# Shaping a nanobody against NapF

How does a binder grip a surface made mostly of loops? This site on NapF, a ferredoxin-type protein from Gammaproteobacteria, mixes nonpolar side chains with charges and exposed backbone. A binder has to match that uneven shape while compensating any polar group it takes away from water.

The target sequence is: MSSRRELFRRLGGHPPTRRPPWTAADFAAGCTGCAACVGACPEGVLKLGAGRLVELDLSSAGCTLCGECASRCEAGLFDGARPAFPWIATIGEACLALAGIHCRSCQDACEPAAIRFRPAPGGVALAELDSQRCNGCGACLAPCPSQAIQLRALSTKESPRHA

The starting nanobody (VHH) is: EVQLVESGGGTVQPGGSLRLSCEVSGTIFRIYLMGWDRQAPGKQRELVATIDNFGKIKYADSVKGRFAISRDKDKNTVYLEMNNLKPEDTAVYYCDVGYLDIIYGEVYHSWGQGTQVTVSS

The predicted pose of the binder on its target:
Amino acid sequence: MSSRRELFRRLGGHPPTRRPPWTAADFAAGCTGCAACVGACPEGVLKLGAGRLVELDLSSAGCTLCGECASRCEAGLFDGARPAFPWIATIGEACLALAGIHCRSCQDACEPAAIRFRPAPGGVALAELDSQRCNGCGACLAPCPSQAIQLRALSTKESPRHA
Amino acid sequence: EVQLVESGGGTVQPGGSLRLSCEVSGTIFRIYLMGWDRQAPGKQRELVATIDNFGKIKYADSVKGRFAISRDKDKNTVYLEMNNLKPEDTAVYYCDVGYLDIIYGEVYHSWGQGTQVTVSS
């Protein structure tokens, strides 16, 4: 029942508020607004938002997946037995390389090396994202000069286990 | 798709040791939980050990102090060092992995075909 309500909010066209890594979709129900995780984040990617609920802000830096936020949450909202992020980076048509302009800013920022530039005959190398290597950290967003990179949300639906 | 390859099983005498390993491969996933289950003949599958993203480890009470789980994140491999083995540890041991399939955006929990551990006097 609660997962159906969450699906309706996502389909309603509003961008979902991004929450800290390793948190469930119902984070807002448990967050006390104490901001301990905000102060613990060495990259400064957590902030208090509406209602004193913690939000993830990737506009200036990415998450290093260090876990300091999780160690400080007395409400126990961080679960290491969950994926850190429910999204993957995608490189859109605003990419300067697609317009023939040399650019490697996202590759340079991508610590897991998920972004590679494939040589193209007679042209500027084209960016490719290896979704297997992408950890969703968002470090590639701020360095992109044309803001061509978006985080594509993934389903929260669990599939049955198979052997 | 994800492939799980368990190895390291075998037959040992009581008090012996074995080291199980499970290598996880595939092209489209993020692993967030690794562990081991076991199933003895005629019994329900039970959790043996898990290790999560923070390195937090859980063990079944029956194996605490004798088994040690560890993980090599660079190789997507999980290990189970089993010491002071007892006849009641006889079971098929299954690698147990939680992962995110990033093509379909779905969360999966899968296990392999298992590796037999037999402790006999």
């Amino acid at each position: 029942m609660s997962s159906r309500r969450e699906l309706f909010r996502r389909l309603g066209g509003h961008p979902p508020t991004r929450r800290p890594p390793w948190t469930a979709a119902d984070f807002a129900a448990g967050c006390t607004g104490c901001a301990a995780c905000v102060g613990a984040c060495p990259e400064g990617v957590l902030k208090l938002g509406a209602g004193r609920l913690v939000e993830l802000d990737l506009s200036s830096a990415g998450c290093t997946l260090c876990g300091e936020c999780a160690s400080r949450c007395e409400a126990g909202l961080f679960d290491g037995a969950r994926p850190a992020f429910p999204w993957i980076a995608t490189i859109g048509e605003a990419c300067l390389a697609l317009a023939g302009i040399h650019c490697r800013s996202c590759q340079d920022a991508c610590e897991p090396a998920a972004i590679r530039f494939r040589p193209a005959p007679g042209g500027v190398a084209l960016a490719e994202l290896d979704s297997q290597r992408c950890n969703g950290c968002g470090a590639c967003l701020a360095p992109c000069p044309s803001q061509a990179i978006q985080l594509r949300a993934l389903s929260t639906k669990e599939s049955p286990r198979h052997a | 798709e994800v492939q799980l390859v368990e190895s390291g099983g075998g037959t040992v005498q009581p008090g012996g040791s074995l080291r199980l390993s499970c290598e996880v491969s595939g092209t489209i996933f993020r692993i967030y939980l690794m562990g081991w289950d076991r199933q003895a003949p005629g019994k329900q599958r039970e959790l043996v050990a898990t290790i999560d993203n923070f390195g937090k480890i859980k063990y079944a009470d029956s194996v605490k102090g004798r088994f040690a789980i560890s993980r090599d994140k660079d190789k997507n491999t999980v290990y189970l060092e089993m010491n002071n083995l007892k006849p009641e540890d006889t079971a098929v041991y299954y690698c147990d992995v939680g992962y995110l399939d990033i093509i379909y955006g779905e969360v999966y929990h899968s296990w392999g075909q298992g590796t037999q551990v037999t402790v006999s006097s």

All structures and effects described here come from a model that predicts structure, and real binding may differ. Residues are numbered sequentially along each chain, not by an antibody scheme, and CDR1, CDR2 and CDR3 are the nanobody's binding loops. Each mutant is made from, and compared with, the parent sequence, meaning the best design so far.

## 1. R30I and I102F

What happens when R30I removes a charge from CDR1 and I102F adds an aromatic ring to CDR3? The starting nanobody cannot be placed reliably on the target, so neither original residue has a known partner.

The pair is predicted to be harmful, and the parent sequence stays as it is. The mutant has no reliable placement either, so contacts cannot explain the result or divide the blame.

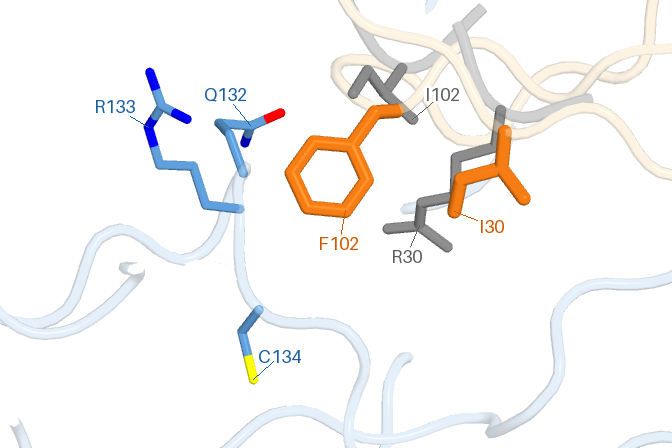
R30I and I102F near target Q132, R133 and C134, with the old binder laid onto the new pose, old side chains in gray, new ones in orange and target residues in blue. Dashes in these pictures mark polar contacts in a single prediction; a bond that most other predictions lack is treated as absent in the text.

## 2. T27N and I28T

What about T27N and I28T, which make two neighboring CDR1 positions more polar? Here too, the old residues have no contacts that can be trusted.

Together they are predicted to be helpful, and both enter the parent sequence. The nanobody now takes a defined position, with its N27 lying against target Q132 and hydrogen bonding to it, while T28 makes no lasting contact. Pairing two amides may help settle the loop, but so might removing the greasy isoleucine, and neither mutation is tested alone.

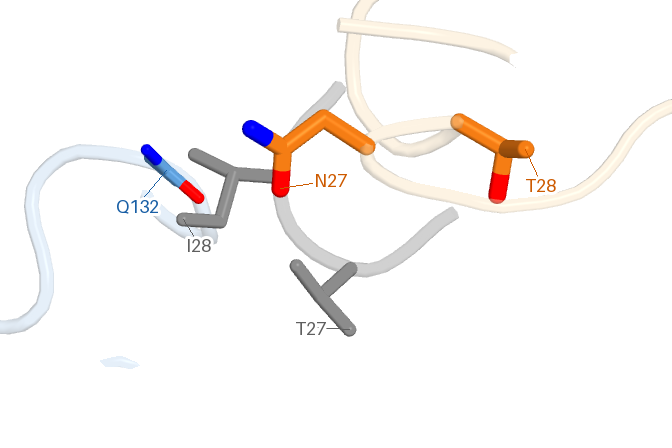
T27N and I28T beside target Q132, with the old binder laid onto the new pose.

## 3. Y32I and F54I

How does the binder respond when Y32I and F54I turn two aromatic residues into isoleucines? In CDR1, Y32 rests on target A81, R82 and P83. In CDR2, F54 sits against target W22, A70, D79 and G80.

The prediction is that this is harmful, and the mutant is set aside. It no longer docks with any certainty. A branched side chain probably cannot cover these surfaces as a broad ring does, although the two effects cannot be separated here.

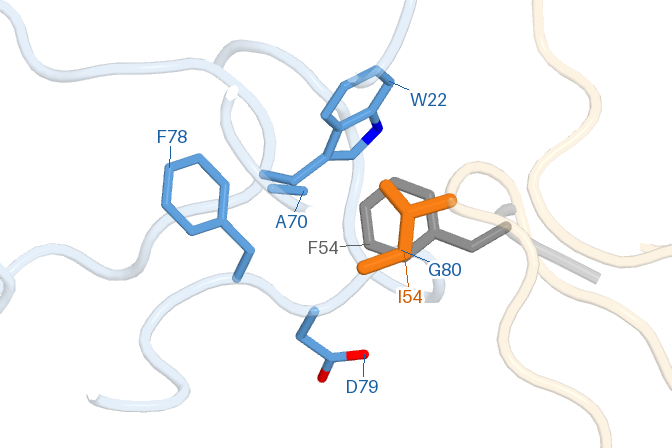
F54I among target W22, A70, F78, D79 and G80.

## 4. L100R

What does L100R do in CDR3, where the leucine leans on target P83?

This mutation is predicted to be harmful, so leucine stays. The model loses its confidence in where the binder sits. Proline offers a nonpolar ring, which likely suits a compact hydrocarbon better than a long, charged side chain that needs water or polar partners.

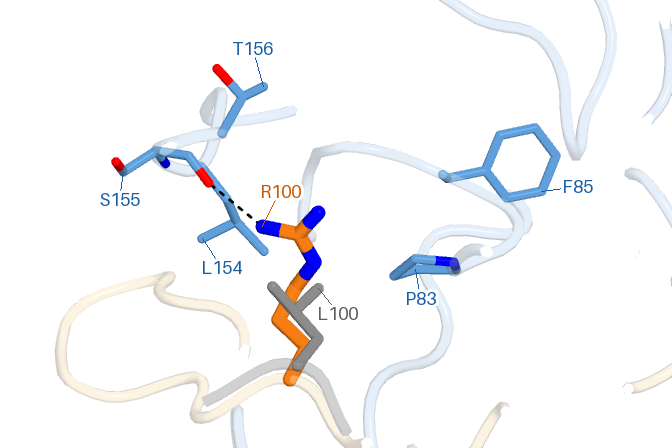
L100R with target P83, F85, L154, S155 and T156.

## 5. R30Y

How does R30Y fare in CDR1? The arginine hydrogen bonds to the backbone of target C134 and lies along target N135.

Tyrosine here is predicted to be very harmful and is not kept. No dependable arrangement of the complex remains. Arginine carries hydrogen bond donors at the end of a flexible chain, and a rigid phenol probably cannot reach the target backbone in the same way.

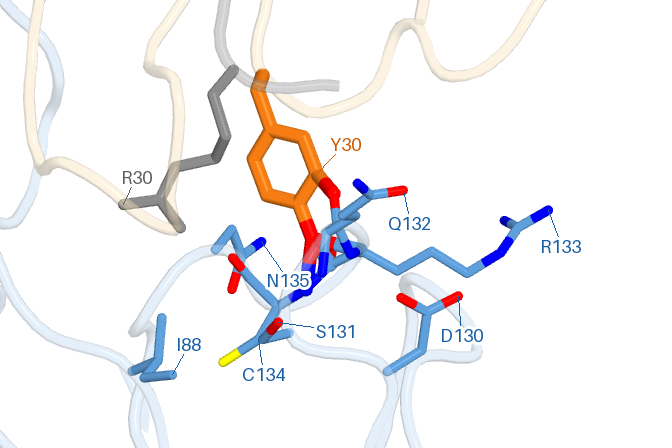
R30Y near target I88 and the stretch from D130 to N135.

## 6. L33H

What follows from L33H, which puts histidine in place of a CDR1 leucine touching target A81?

The exchange is predicted to be harmful, and the parent sequence keeps L33. The mutant's position on the target is uncertain. One plausible reason is that alanine's methyl group offers nothing to the polar nitrogens of histidine.

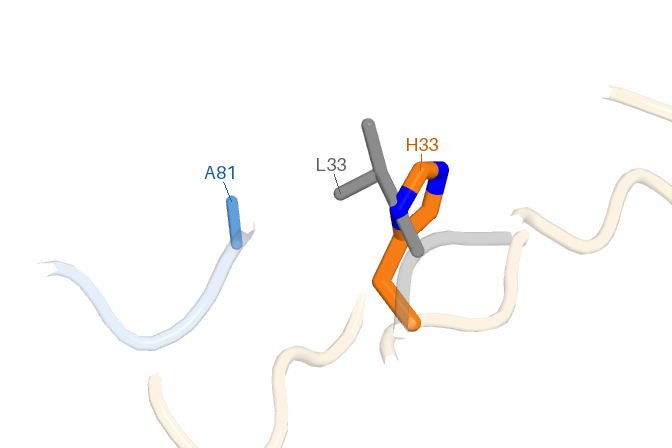
L33H next to target A81.

## 7. D101S

What is the effect of D101S, which swaps aspartate for a small, neutral serine in CDR3? The aspartate has no consistent contact with the target.

It is predicted to be helpful, and S101 is carried forward. The serine only grazes target L154, but other contacts shift. Binder L100 now meets target L154, binder R30 rests against target C134, and binder N53 hydrogen bonds to the backbone of target R82. In exchange, binder I102 leaves target I88, binder E106 loses its hydrogen bond to target S159, and binder V107 loses a backbone-to-backbone hydrogen bond with target K157. The benefit seems indirect, perhaps arising from a change in how CDR3 lies.

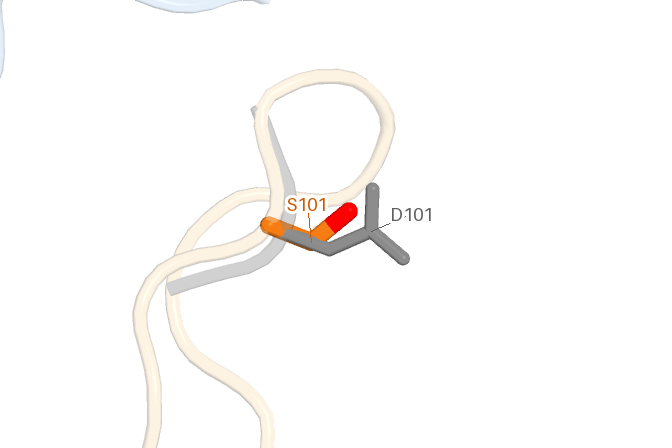
D101S, with no target residue close enough to be drawn.

## 8. V107P

What comes of putting proline into CDR3 through V107P? In the current parent sequence, the valine has no steady partner on the target.

Proline is predicted to be helpful and joins the parent sequence. It nestles against target P83, T156 and K157, and binder F29 gains a contact with target P112. Binder E106 gives up both its salt bridge to target R82 and its contact with target P83. Because proline restricts the backbone, it may hold the loop in a suitable shape while adding nonpolar contact, which apparently outweighs the lost charge pair.

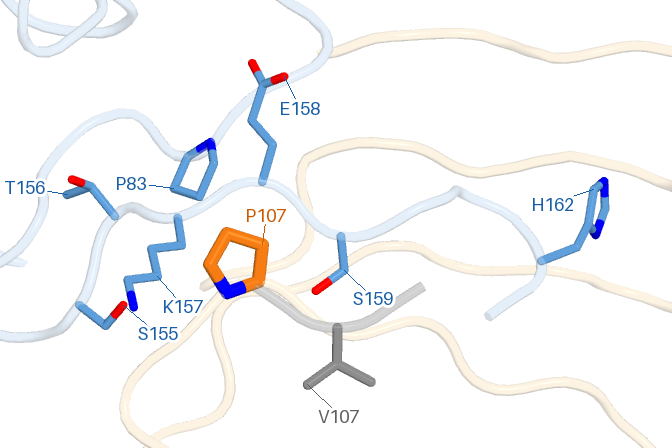
V107P with target P83, the stretch from S155 to S159, and H162.

## 9. L33H

How does L33H behave now that CDR3 carries S101 and P107? The leucine still touches target A81.

In this setting it is predicted to be very harmful, and it is discarded. Once more the binder cannot be placed with confidence. The changes in CDR3 do not rescue histidine, which fits a preference for nonpolar character here, though the leucine could also be supporting the nanobody's own loops.

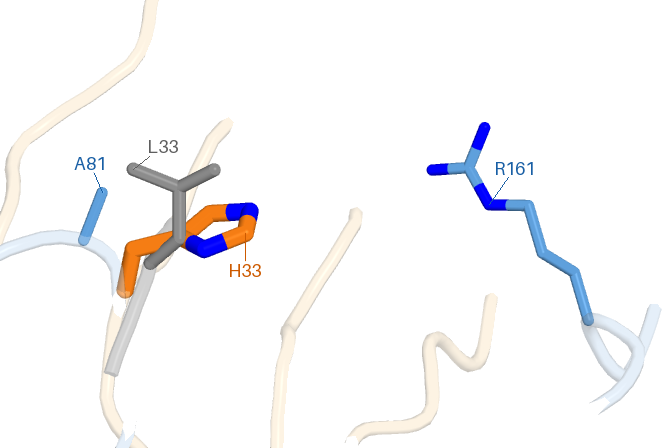
L33H with target A81 and R161.

## 10. Y32R and L100F

What if Y32R removes a ring from CDR1 while L100F adds one to CDR3? The tyrosine covers target A81, R82 and P83, and the leucine contacts target P83 and L154.

The combination is predicted to be severely harmful, and neither mutation is retained. The mutant has no convincing docked position. Both original residues touch target P83, so changing them together may undo the fit around that proline, but the share of each is unknown.

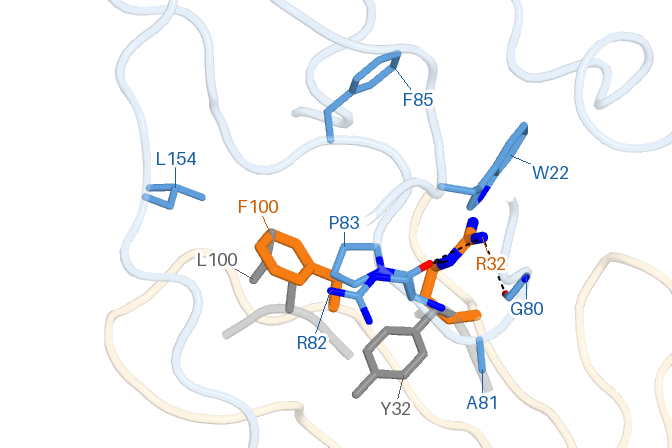
Y32R and L100F with target W22, G80 to P83, F85 and L154.

## 11. H109K

What does H109K change toward the end of CDR3, where the histidine lies against target R161?

Lysine is predicted to be helpful, and this mutant becomes the parent sequence. K109 just brushes target A163, while binder Y104 gains a contact with target S159. Giving up the contact with R161 may let the target's tail lie differently along CDR3, but these small shifts do not clearly explain the gain.

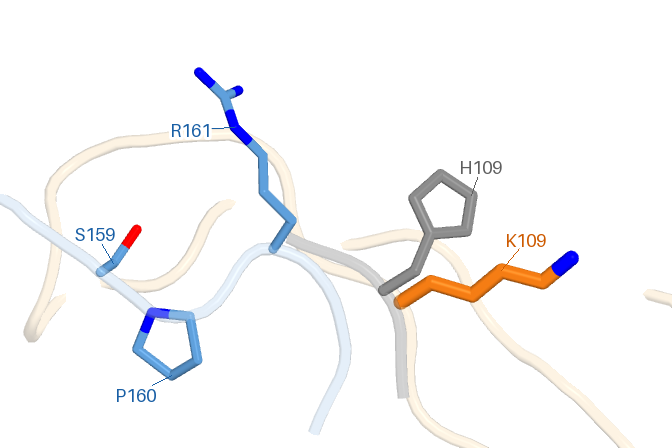
H109K near target S159, P160 and R161.

## 12. F29L

How does F29L, which keeps a CDR1 position nonpolar but makes it smaller, affect the design? The phenylalanine touches target P112 and R133.

Despite the similar chemistry, the mutation is predicted to be very harmful, so F29 remains. Leucine keeps the contact with target P112 but loses R133. Elsewhere, binder I102 picks up target Q132 and binder P107 comes away from target P83. The ring's reach and flat face probably let it span the proline and arginine in a way leucine cannot.

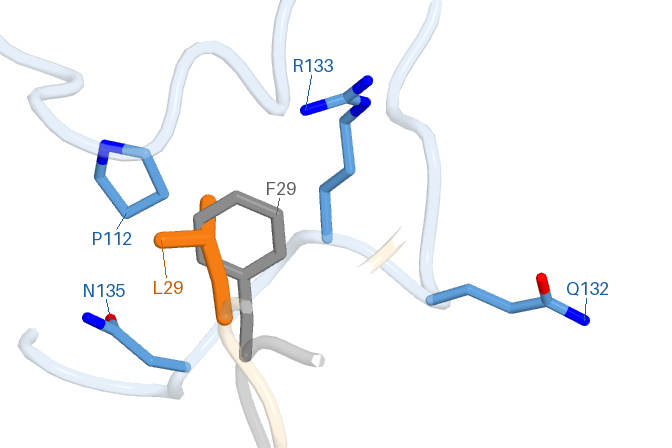
F29L with target P112, Q132, R133 and N135.

## 13. R30F

What results from R30F in CDR1? By now the arginine hydrogen bonds to the backbone of target F85, W87 and C134, and it also rests on target N135.

A strongly harmful effect is predicted, and the parent sequence is unchanged. The model finds no trustworthy placement for the mutant. A phenylalanine side chain cannot donate those hydrogen bonds, so it likely leaves the target's backbone groups without a partner.

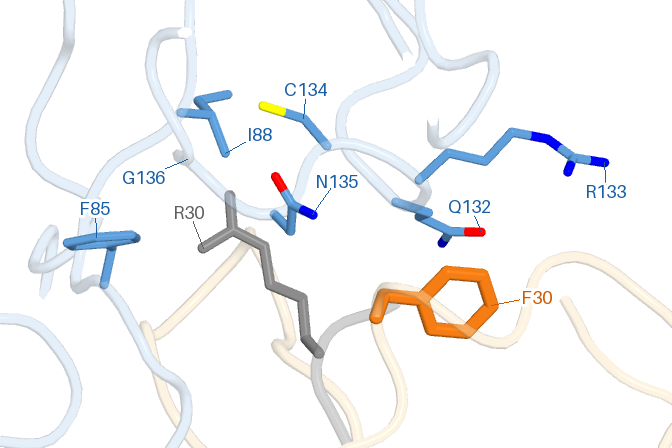
R30F with target F85, I88 and the stretch from Q132 to G136.

## 14. Y32Q

Where does Y32Q lead, with a flexible amide replacing the CDR1 ring that lies over target A81, R82 and P83?

Glutamine is predicted to be very harmful and is not adopted. The complex loses its well-defined arrangement. This mutant isolates position 32 and shows that the tyrosine matters in its own right. A need for a broad, flat side chain over this target loop would also fit the earlier double mutants containing isoleucine or arginine here.

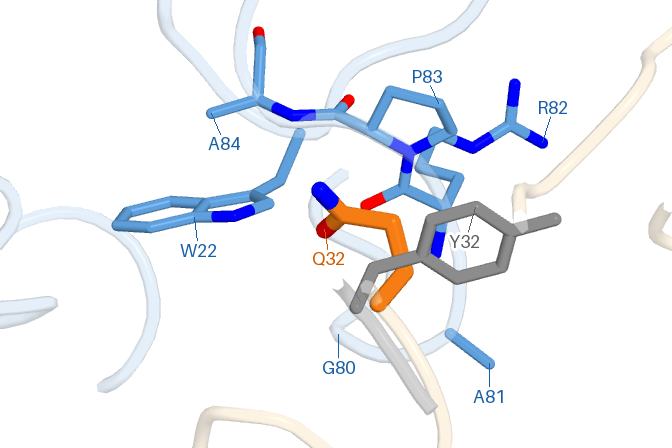
Y32Q with target W22 and G80 to A84, the mutant laid onto the earlier design's pose.

## 15. R30L

What about R30L, which brings in a medium-sized aliphatic side chain? The arginine it replaces touches target N135 and hydrogen bonds to the backbone of target F85, W87 and C134.

This mutant is predicted to be very harmful, so arginine stays. The binder still docks, with L30 against target Q132 and N135, but the arginine's hydrogen bonds are gone. Binder N27, I102 and E106 gain contacts with target Q132, I88 and K157 respectively, and binder D52 is no longer close to the like charge of target D79. None of this makes up the loss, which suggests that bonding to the target backbone is the main job of position 30.

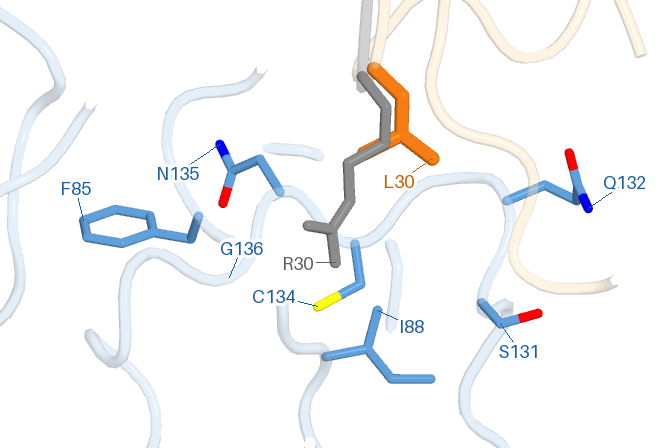
R30L with target F85, I88, S131, Q132 and C134 to G136.

## 16. L100Y

What happens with L100Y in CDR3, where the leucine sits against target P83 and L154?

The tyrosine is predicted to be highly harmful, and leucine is kept. Y100 touches target P83 but not L154. Binder N53 gains a hydrogen bond to the backbone of target R82, yet binder R30 loses its bond to target W87 and its contact with target N135, and binder P107 parts from target P83. The larger side chain seems to disturb the fit well beyond its own position. A space best suited to leucine would also fit the results with arginine and, less directly, phenylalanine.

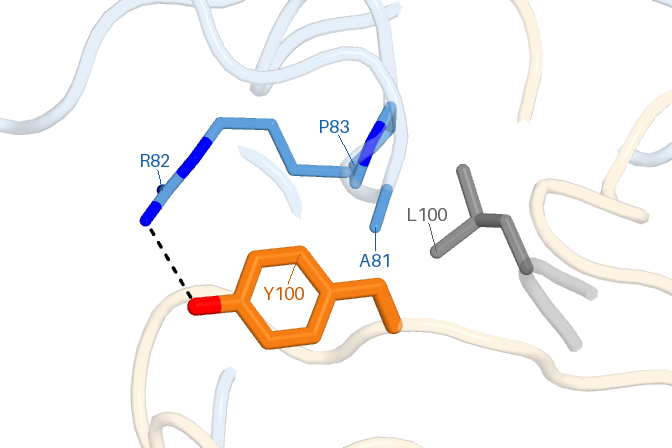
L100Y with target A81, R82 and P83, the old binder laid onto the new pose.

## The resulting design

The best design overall is mutant 11, which carries T27N, I28T, D101S, V107P and H109K. It is predicted to be far better than the starting nanobody, and its interface is modelled with moderate confidence.

Its sequence is: EVQLVESGGGTVQPGGSLRLSCEVSGNTFRIYLMGWDRQAPGKQRELVATIDNFGKIKYADSVKGRFAISRDKDKNTVYLEMNNLKPEDTAVYYCDVGYLSIIYGEPYKSWGQGTQVTVSS

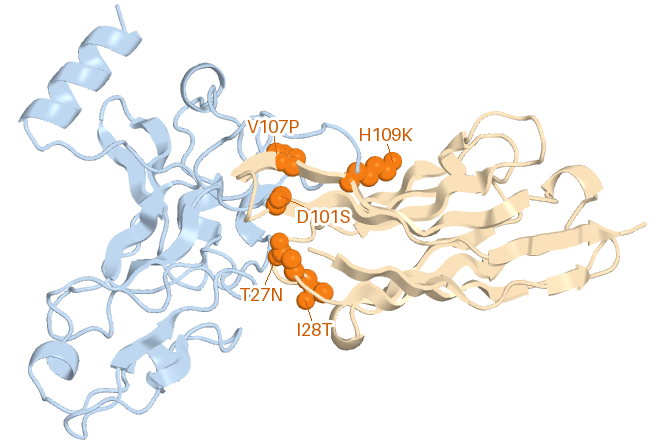
The whole final complex, with the target in pale blue, the binder in pale orange and the side chains that differ from the start as orange spheres.

## What does NapF want from a binder?

In CDR1, the predictions favor arginine at position 30, where it can hydrogen bond to the backbone of target F85, W87 and C134. They favor aromatic rings on either side, with F29 against target P112 and R133, and Y32 over target A81 to P83. In CDR2, N53 hydrogen bonds to target G80 and F54 covers the patch around target W22, although neither is tested alone.

In CDR3, the predictions favor a compact, nonpolar leucine at position 100 against target P83 and L154, a small neutral serine at 101 and proline at 107. Binder I102, Y104 and E106 extend the interface toward target S131, L154, S159 and P160. Lysine at 109 and the CDR1 pair N27 and T28 are also favored, though they make little direct contact in the final model and may act through loop shape.

The changes to avoid, by these predictions, are nonpolar or aromatic replacements for binder R30, loss of the ring at 29 or 32, histidine at 33, and a charged or bulkier side chain at 100.